Researcher: The target is the subtilisin inhibitor domain-containing protein from Actinophytocola, with the sequence MNLTRIGGALLAAALPFAVTGVASASTSTSLTLTLSSPDGVEEVVELECDPPGGSHPNAKSACVELHMAQGDFDKLADHQPSASCTMEYRPLTAEARGTWHGNPADWRHEFGNDCTLRAATGSVFRF

The starting minibinder is QKMSVEEYLDFFEEYGAEEYLEELAEEYGFELSYYDFYDLLYKFRKNEVTSYEEVKEIFEEYIQ

Modeller: All structures and binding effects here are predicted by computation, not measured.

Researcher: For the first trial, if L9F were made, would predicted binding suffer?

Modeller: Yes, badly. Leu9, on the binder's first helix, rests against the target's Lys60, Ser61 and Val64. With phenylalanine there is no reliable docking, perhaps because the rigid ring is too bulky for that spot.

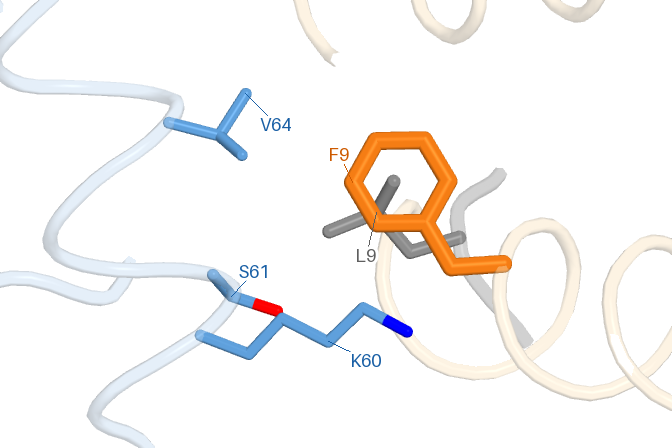
L9F beside target Lys60, Ser61 and Val64, with the old side chain gray, the new one orange and target residues blue. These views use one predicted model apiece and draw its polar contacts as dashes; the description keeps to bonds found in a majority of the models.

Researcher: Assuming S4A+F37V were built, would it beat the baseline, our best design so far?

Modeller: Probably not; it should fall far short. The binder's loop residue Ser4 touches target Pro81, and Phe37 in its third helix leans on target Lys60. Both side chains shrink and the pose becomes uncertain, but neither mutation can be singled out.

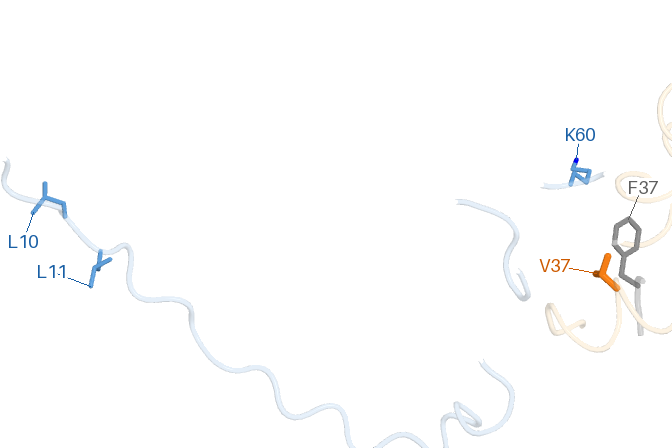
F37V with target Leu10, Leu11 and Lys60.

Researcher: Is E22D+L41A predicted to be a stronger binder?

Modeller: No, much weaker, with no dependable pose. Glu22, in the binder's second helix, only grazes target Ile6, while Leu41 covers target Val64. Losing that hydrophobic cover is a plausible cause, though aspartate also suits helices poorly.

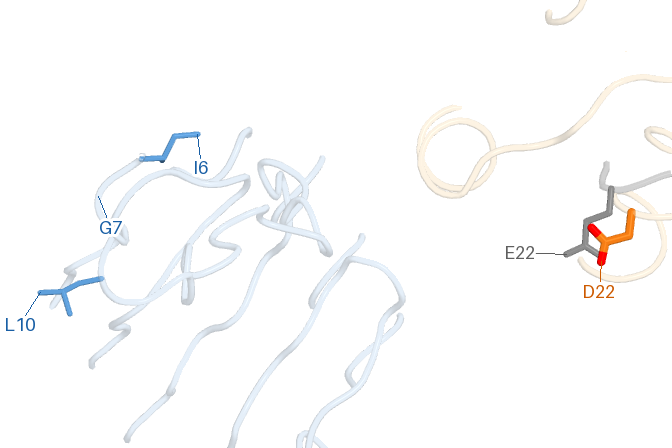
E22D with target Ile6, Gly7 and Leu10.

Researcher: Would E6K+L32M hurt binding in the model?

Modeller: No, predicted binding improves, and this becomes the baseline. Binder Glu6 gives up a salt bridge to target Arg126, and the lysine lies against target Asn58 and Ser61. Binder loop position 32 makes no lasting contact either way. The pose also shifts, bringing binder Tyr42 onto target His79, so the gain may be partly indirect.

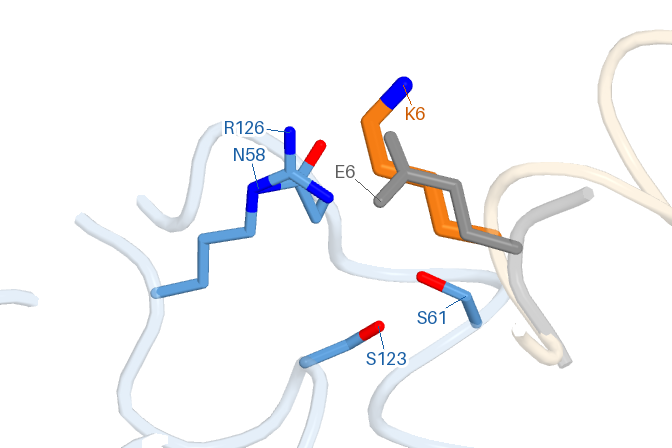
E6K with target Asn58, Ser61, Ser123 and Arg126.

Researcher: Would V5H+L9V outperform this baseline?

Modeller: Probably not; it is expected to bind far worse. Binder Val5 and Leu9 together cover the target helix around Ser61 and Val64. One becomes larger and more polar, the other shorter, and no convincing complex emerges. I infer that this patch needs a close fit.

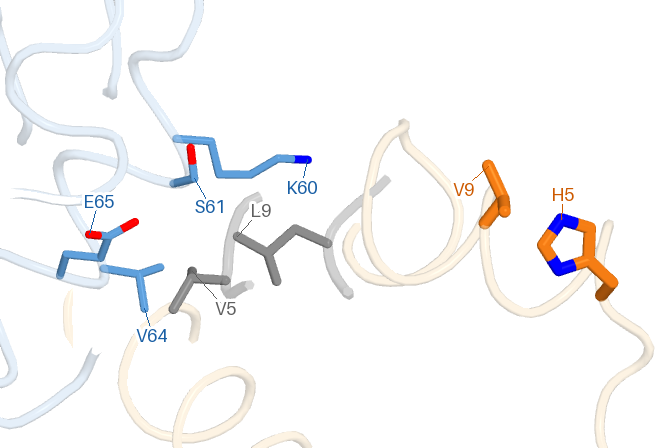
V5H+L9V laid onto the earlier pose, with target Lys60, Ser61, Val64 and Glu65.

Researcher: Does E18L+E22A come out as a stronger binder?

Modeller: No, it is predicted to be far weaker, and its placement is unresolved. Glu18, in the binder's second helix, forms a salt bridge with target Lys60, which leucine cannot do. Binder Glu22 has no steady partner, so the lost bridge is the likelier cause.

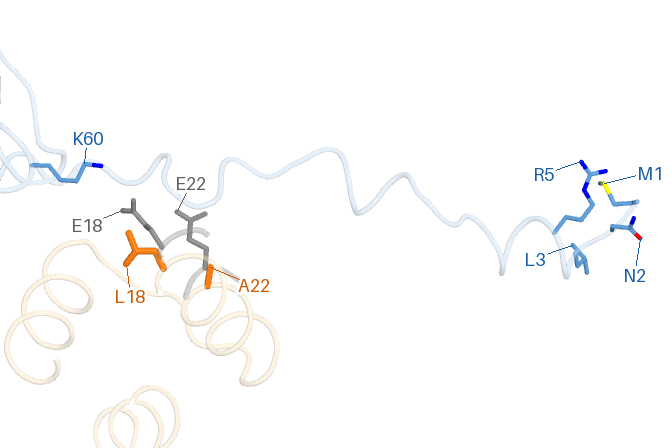
E18L+E22A with target Met1, Asn2, Leu3, Arg5 and Lys60.

Researcher: If E18I+E22P were made, would modelled binding suffer?

Modeller: Yes, severely, again without a trustworthy pose. Isoleucine cannot pair with target Lys60 either, and proline may disrupt the binder's second helix. Both trials point toward keeping Glu18, although neither changes it alone.

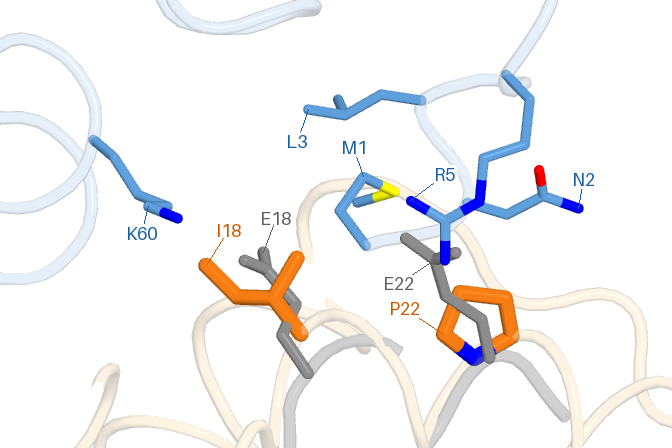
E18I+E22P laid onto the earlier pose, with target Met1, Asn2, Leu3, Arg5 and Lys60.

Researcher: Assuming S4D+Y38F were built, would it beat the baseline?

Modeller: Probably not; predicted binding falls short. Tyr38, in the binder's third helix, sits against target Cys49, Cys63, Val64 and His67 and hydrogen-bonds to the Cys49 backbone. Phenylalanine keeps the packing and adds target Pro52, but lacks the hydroxyl for that bond. Binder Asp4 meanwhile presses closer to target Pro81. Either mutation could be responsible.

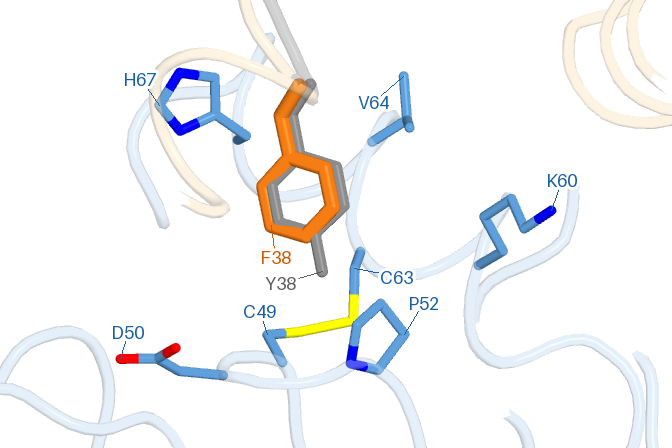
Y38F with target Cys49, Pro52, Cys63, Val64 and His67.

Researcher: Is Y38H a stronger binder in the predictions?

Modeller: No, a much weaker one. Histidine can hydrogen-bond, but it is smaller and more polar than tyrosine, and the binder finds no settled position. The site around target Cys49, Cys63 and Val64 seems to need a larger, more hydrophobic ring.

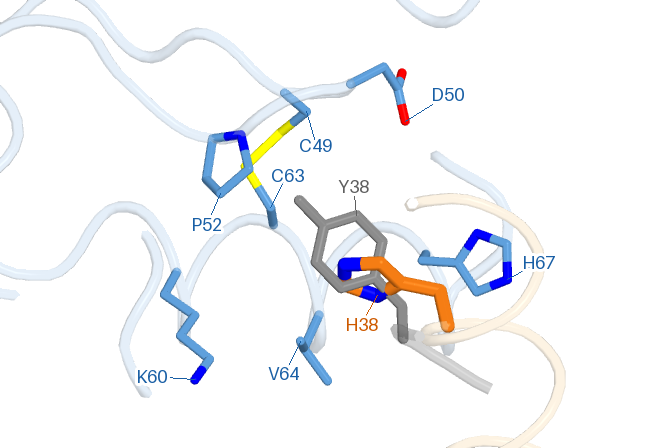
Y38H with target Cys49, Cys63, Val64 and His67.

Researcher: Would Q1L+D39H cost any predicted binding?

Modeller: Yes, it would. Binder Gln1 loses its hydrogen bond to the backbone of target Ser82, and leucine only brushes target Pro81. Binder Asp39 rests on target His67 and hydrogen-bonds to it, whereas histidine hardly reaches His67 or Met68. Binder Leu9 also slips off target Val64.

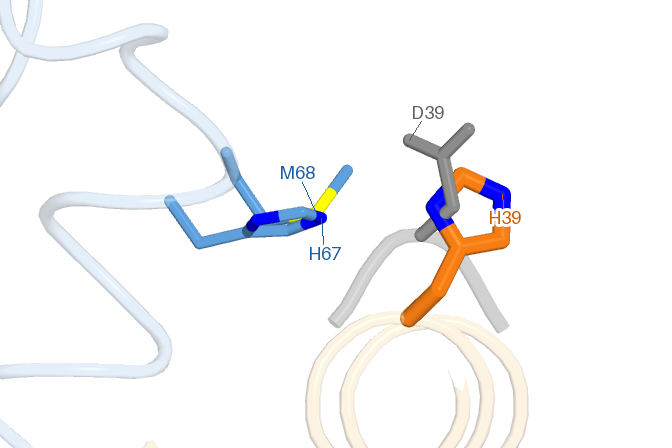
D39H with target His67 and Met68.

Researcher: Would D39A alone do better than the baseline?

Modeller: Probably not; it is predicted to trail by a wide margin. Alanine only skims target His67 and Met68 and offers no hydrogen bond. This mutation isolates binder Asp39, and suggests that pairing its carboxylate with His67 is important.

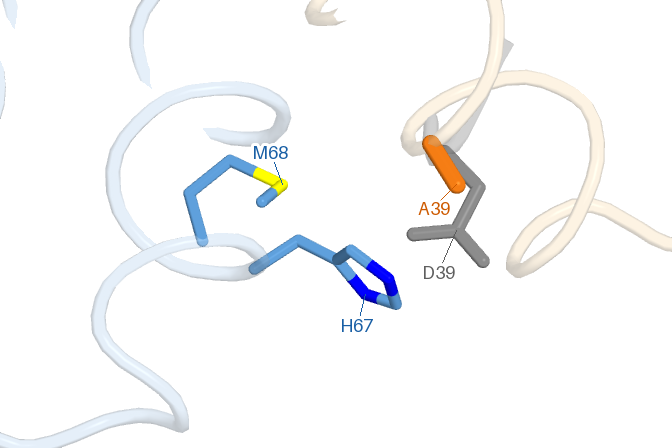
D39A with target His67 and Met68.

Researcher: Is Y42G expected to be a stronger binder?

Modeller: Yes, much stronger, and it becomes the baseline. Tyr42, in the binder's third helix, lies on target Met68 and His79 and hydrogen-bonds to His79. Glycine scarcely meets target Val64 and Met68, but binder Lys46 now settles onto Met68. The contacts alone don't explain so large a gain; perhaps the ring hinders a closer fit.

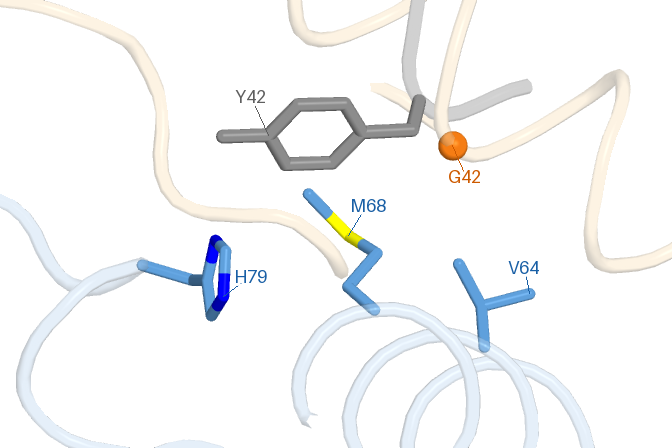
Y42G with target Val64, Met68 and His79.

Researcher: If S4D+E31I were made, would predicted binding suffer?

Modeller: Yes, it would weaken. Binder Asp4 keeps serine's contact with target Pro81 and adds a salt bridge to target Arg126, while binder loop position 31 stays clear of the target. However, binder Asp39 loses its hydrogen bond to target His67, which may outweigh the new bridge.

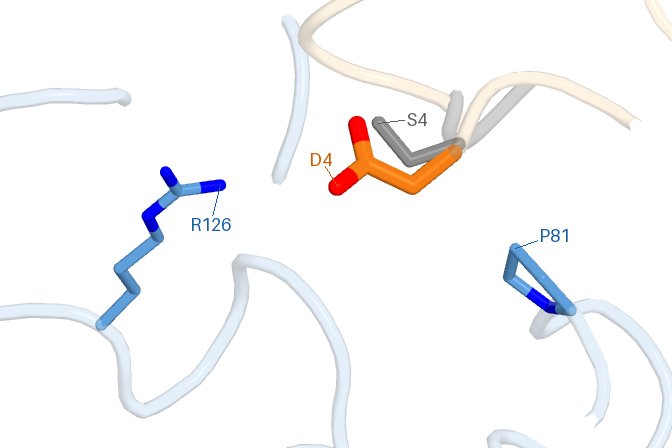
S4D with target Pro81 and Arg126.

Researcher: Assuming Y34D+R45Y were built, would it beat the baseline?

Modeller: Most likely, yes; predicted binding improves and both mutations carry forward. Binder position 34 stays on target Asp50 and Pro51 but releases Pro52. Position 45 trades arginine's hydrogen bond to the target His79 backbone for a ring against Met68, a good match for methionine.

Binder Tyr35 gains target Asp50, and Tyr38 moves onto Pro51 and Pro52, giving up Cys49 and its hydrogen bond. Binder Ser4 leaves target Pro81. This repacking may explain the gain, but neither mutation earns sole credit.

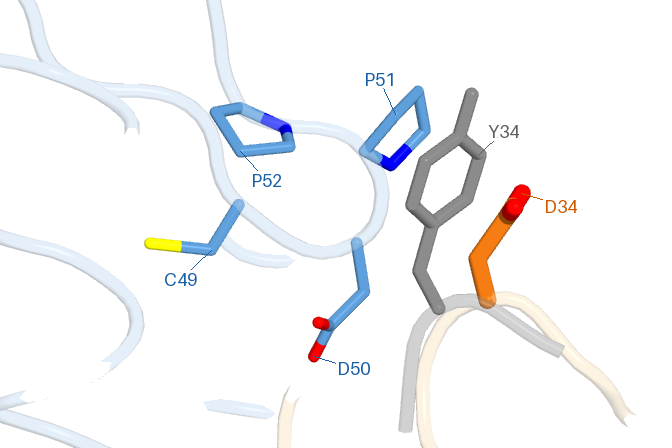
Y34D with target Cys49, Asp50, Pro51 and Pro52.

Researcher: Does M3V make a stronger binder in the model?

Modeller: No, it is predicted to bind about as well, so Met3 stays. Either side chain in this binder loop only grazes target Pro81, leaving little to gain or lose.

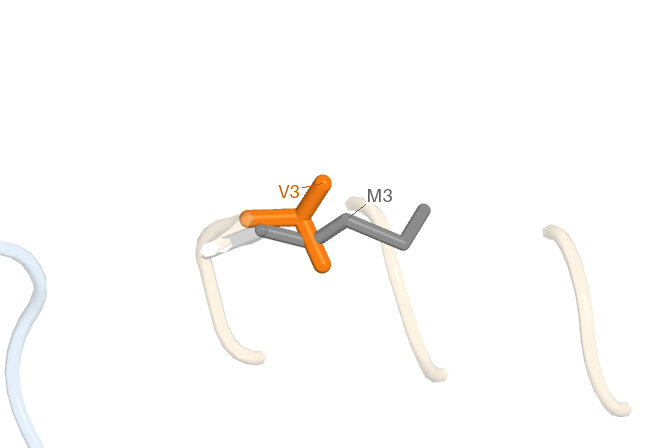
M3V, with no target residue close enough to be drawn.

Researcher: Would L9Y+D34L harm predicted binding?

Modeller: Yes, greatly, and the docking becomes unreliable. Leucine replaces binder Asp34 beside target Asp50 and Pro51, while tyrosine puts a ring where Leu9 meets target Lys60, Ser61 and Val64. The effect of L9F alone makes that ring the main suspect.

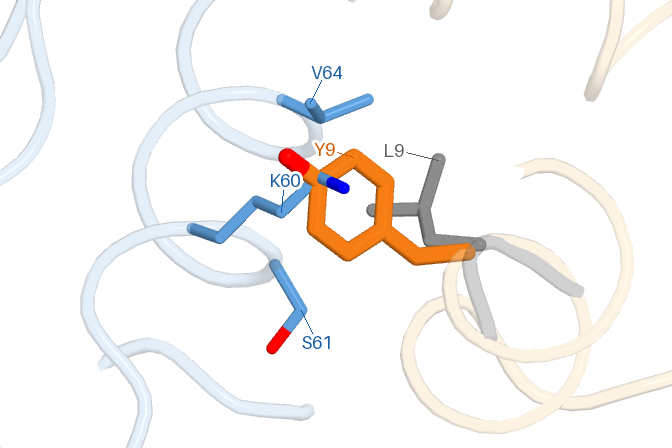
L9Y laid onto the earlier pose, with target Lys60, Ser61 and Val64.

Researcher: Would D34E+L41S overtake the baseline?

Modeller: Probably not; it is expected to bind less well. Binder Glu34 keeps target Pro51 but loses Asp50, and Ser41 still touches target Val64, though with a small polar side chain. Binder Phe37 regains target Lys60 and Tyr38 regains Cys49, hydrogen bond included. But binder Val5, Leu9 and Tyr35 lose target Ser61, Lys60 and Asp50 respectively, apparently a poor exchange.

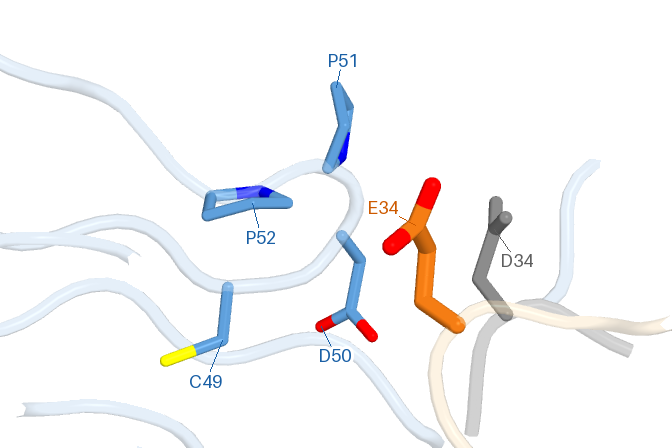
D34E with target Cys49, Asp50, Pro51 and Pro52.

Researcher: Is V5Q+Y35L predicted to be a stronger binder?

Modeller: No, far weaker, with no credible pose. Binder Val5 nestles among target Ser61, Val64, Glu65 and Met68, where glutamine may be too long and polar. Binder Tyr35 spans target Asp50, His67 and His101, so losing its ring could also contribute.

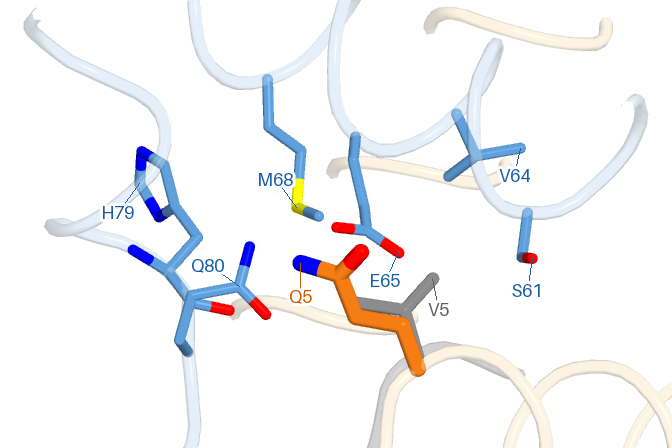
V5Q laid onto the earlier pose, with target Ser61, Val64, Glu65 and Met68.

Researcher: If Y35L were made alone, would modelled binding suffer?

Modeller: Yes, though less than with V5Q added, which implicates that mutation too. Leucine keeps only target His101. Binder Asp34 ends up near the like-charged target Asp50, Val5 loses target Ser61 and Met68, and Leu9 loses Lys60. Binder Phe37 returns to target Lys60 and Tyr38 hydrogen-bonds to Cys49 again, yet these seem not to compensate.

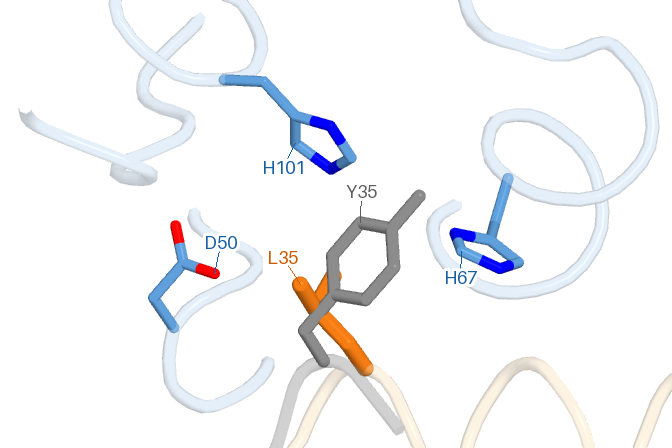
Y35L with target Asp50, His67 and His101.

Researcher: Which design is best overall?

Modeller: The one carrying E6K+L32M+Y34D+Y42G+R45Y. It is predicted to bind far better than the start, with a confidently modelled interface. Its sequence is QKMSVKEYLDFFEEYGAEEYLEELAEEYGFEMSDYDFYDLLGKFYKNEVTSYEEVKEIFEEYIQ

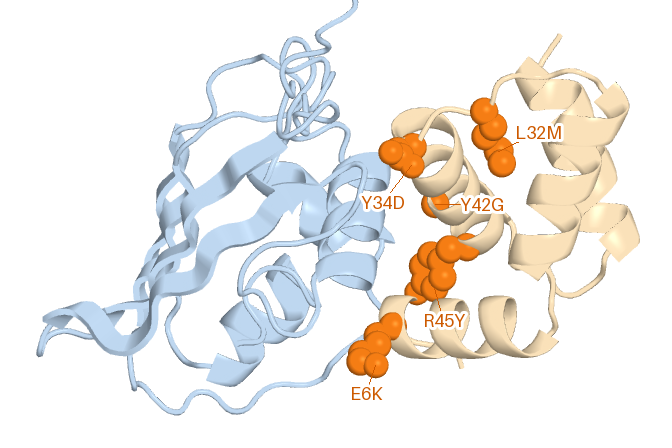
The final complex, with the target pale blue, the binder pale orange and side chains that differ from the start as orange spheres.

Researcher: What does this target want from a binder?

Modeller: The predictions favor compact hydrophobic side chains against the target helix around Ser61 and Val64, supplied by binder Val5, Leu9 and Leu41. They favor acidic partners for target Lys60, here binder Glu13 and Glu18, and binder Asp39 to hydrogen-bond with target His67. Binder positions 35 and 38 do best with tyrosines bridging His67 and the target loop from Asp50 to Pro52. Near target Met68, glycine is preferred to tyrosine at binder position 42, with Tyr45 and Lys46 providing the contact. Lys6 and Asp34 belong to favored pairs of mutations, so their individual value is uncertain.

The predictions argue against rings at binder position 9, larger polar residues at 5, smaller side chains at 35, 38 and 41, and removing the charge at 18 or 39. They also give no reason to chase a salt bridge to target Arg126 or a hydrogen bond to target Cys49, since the best design has neither.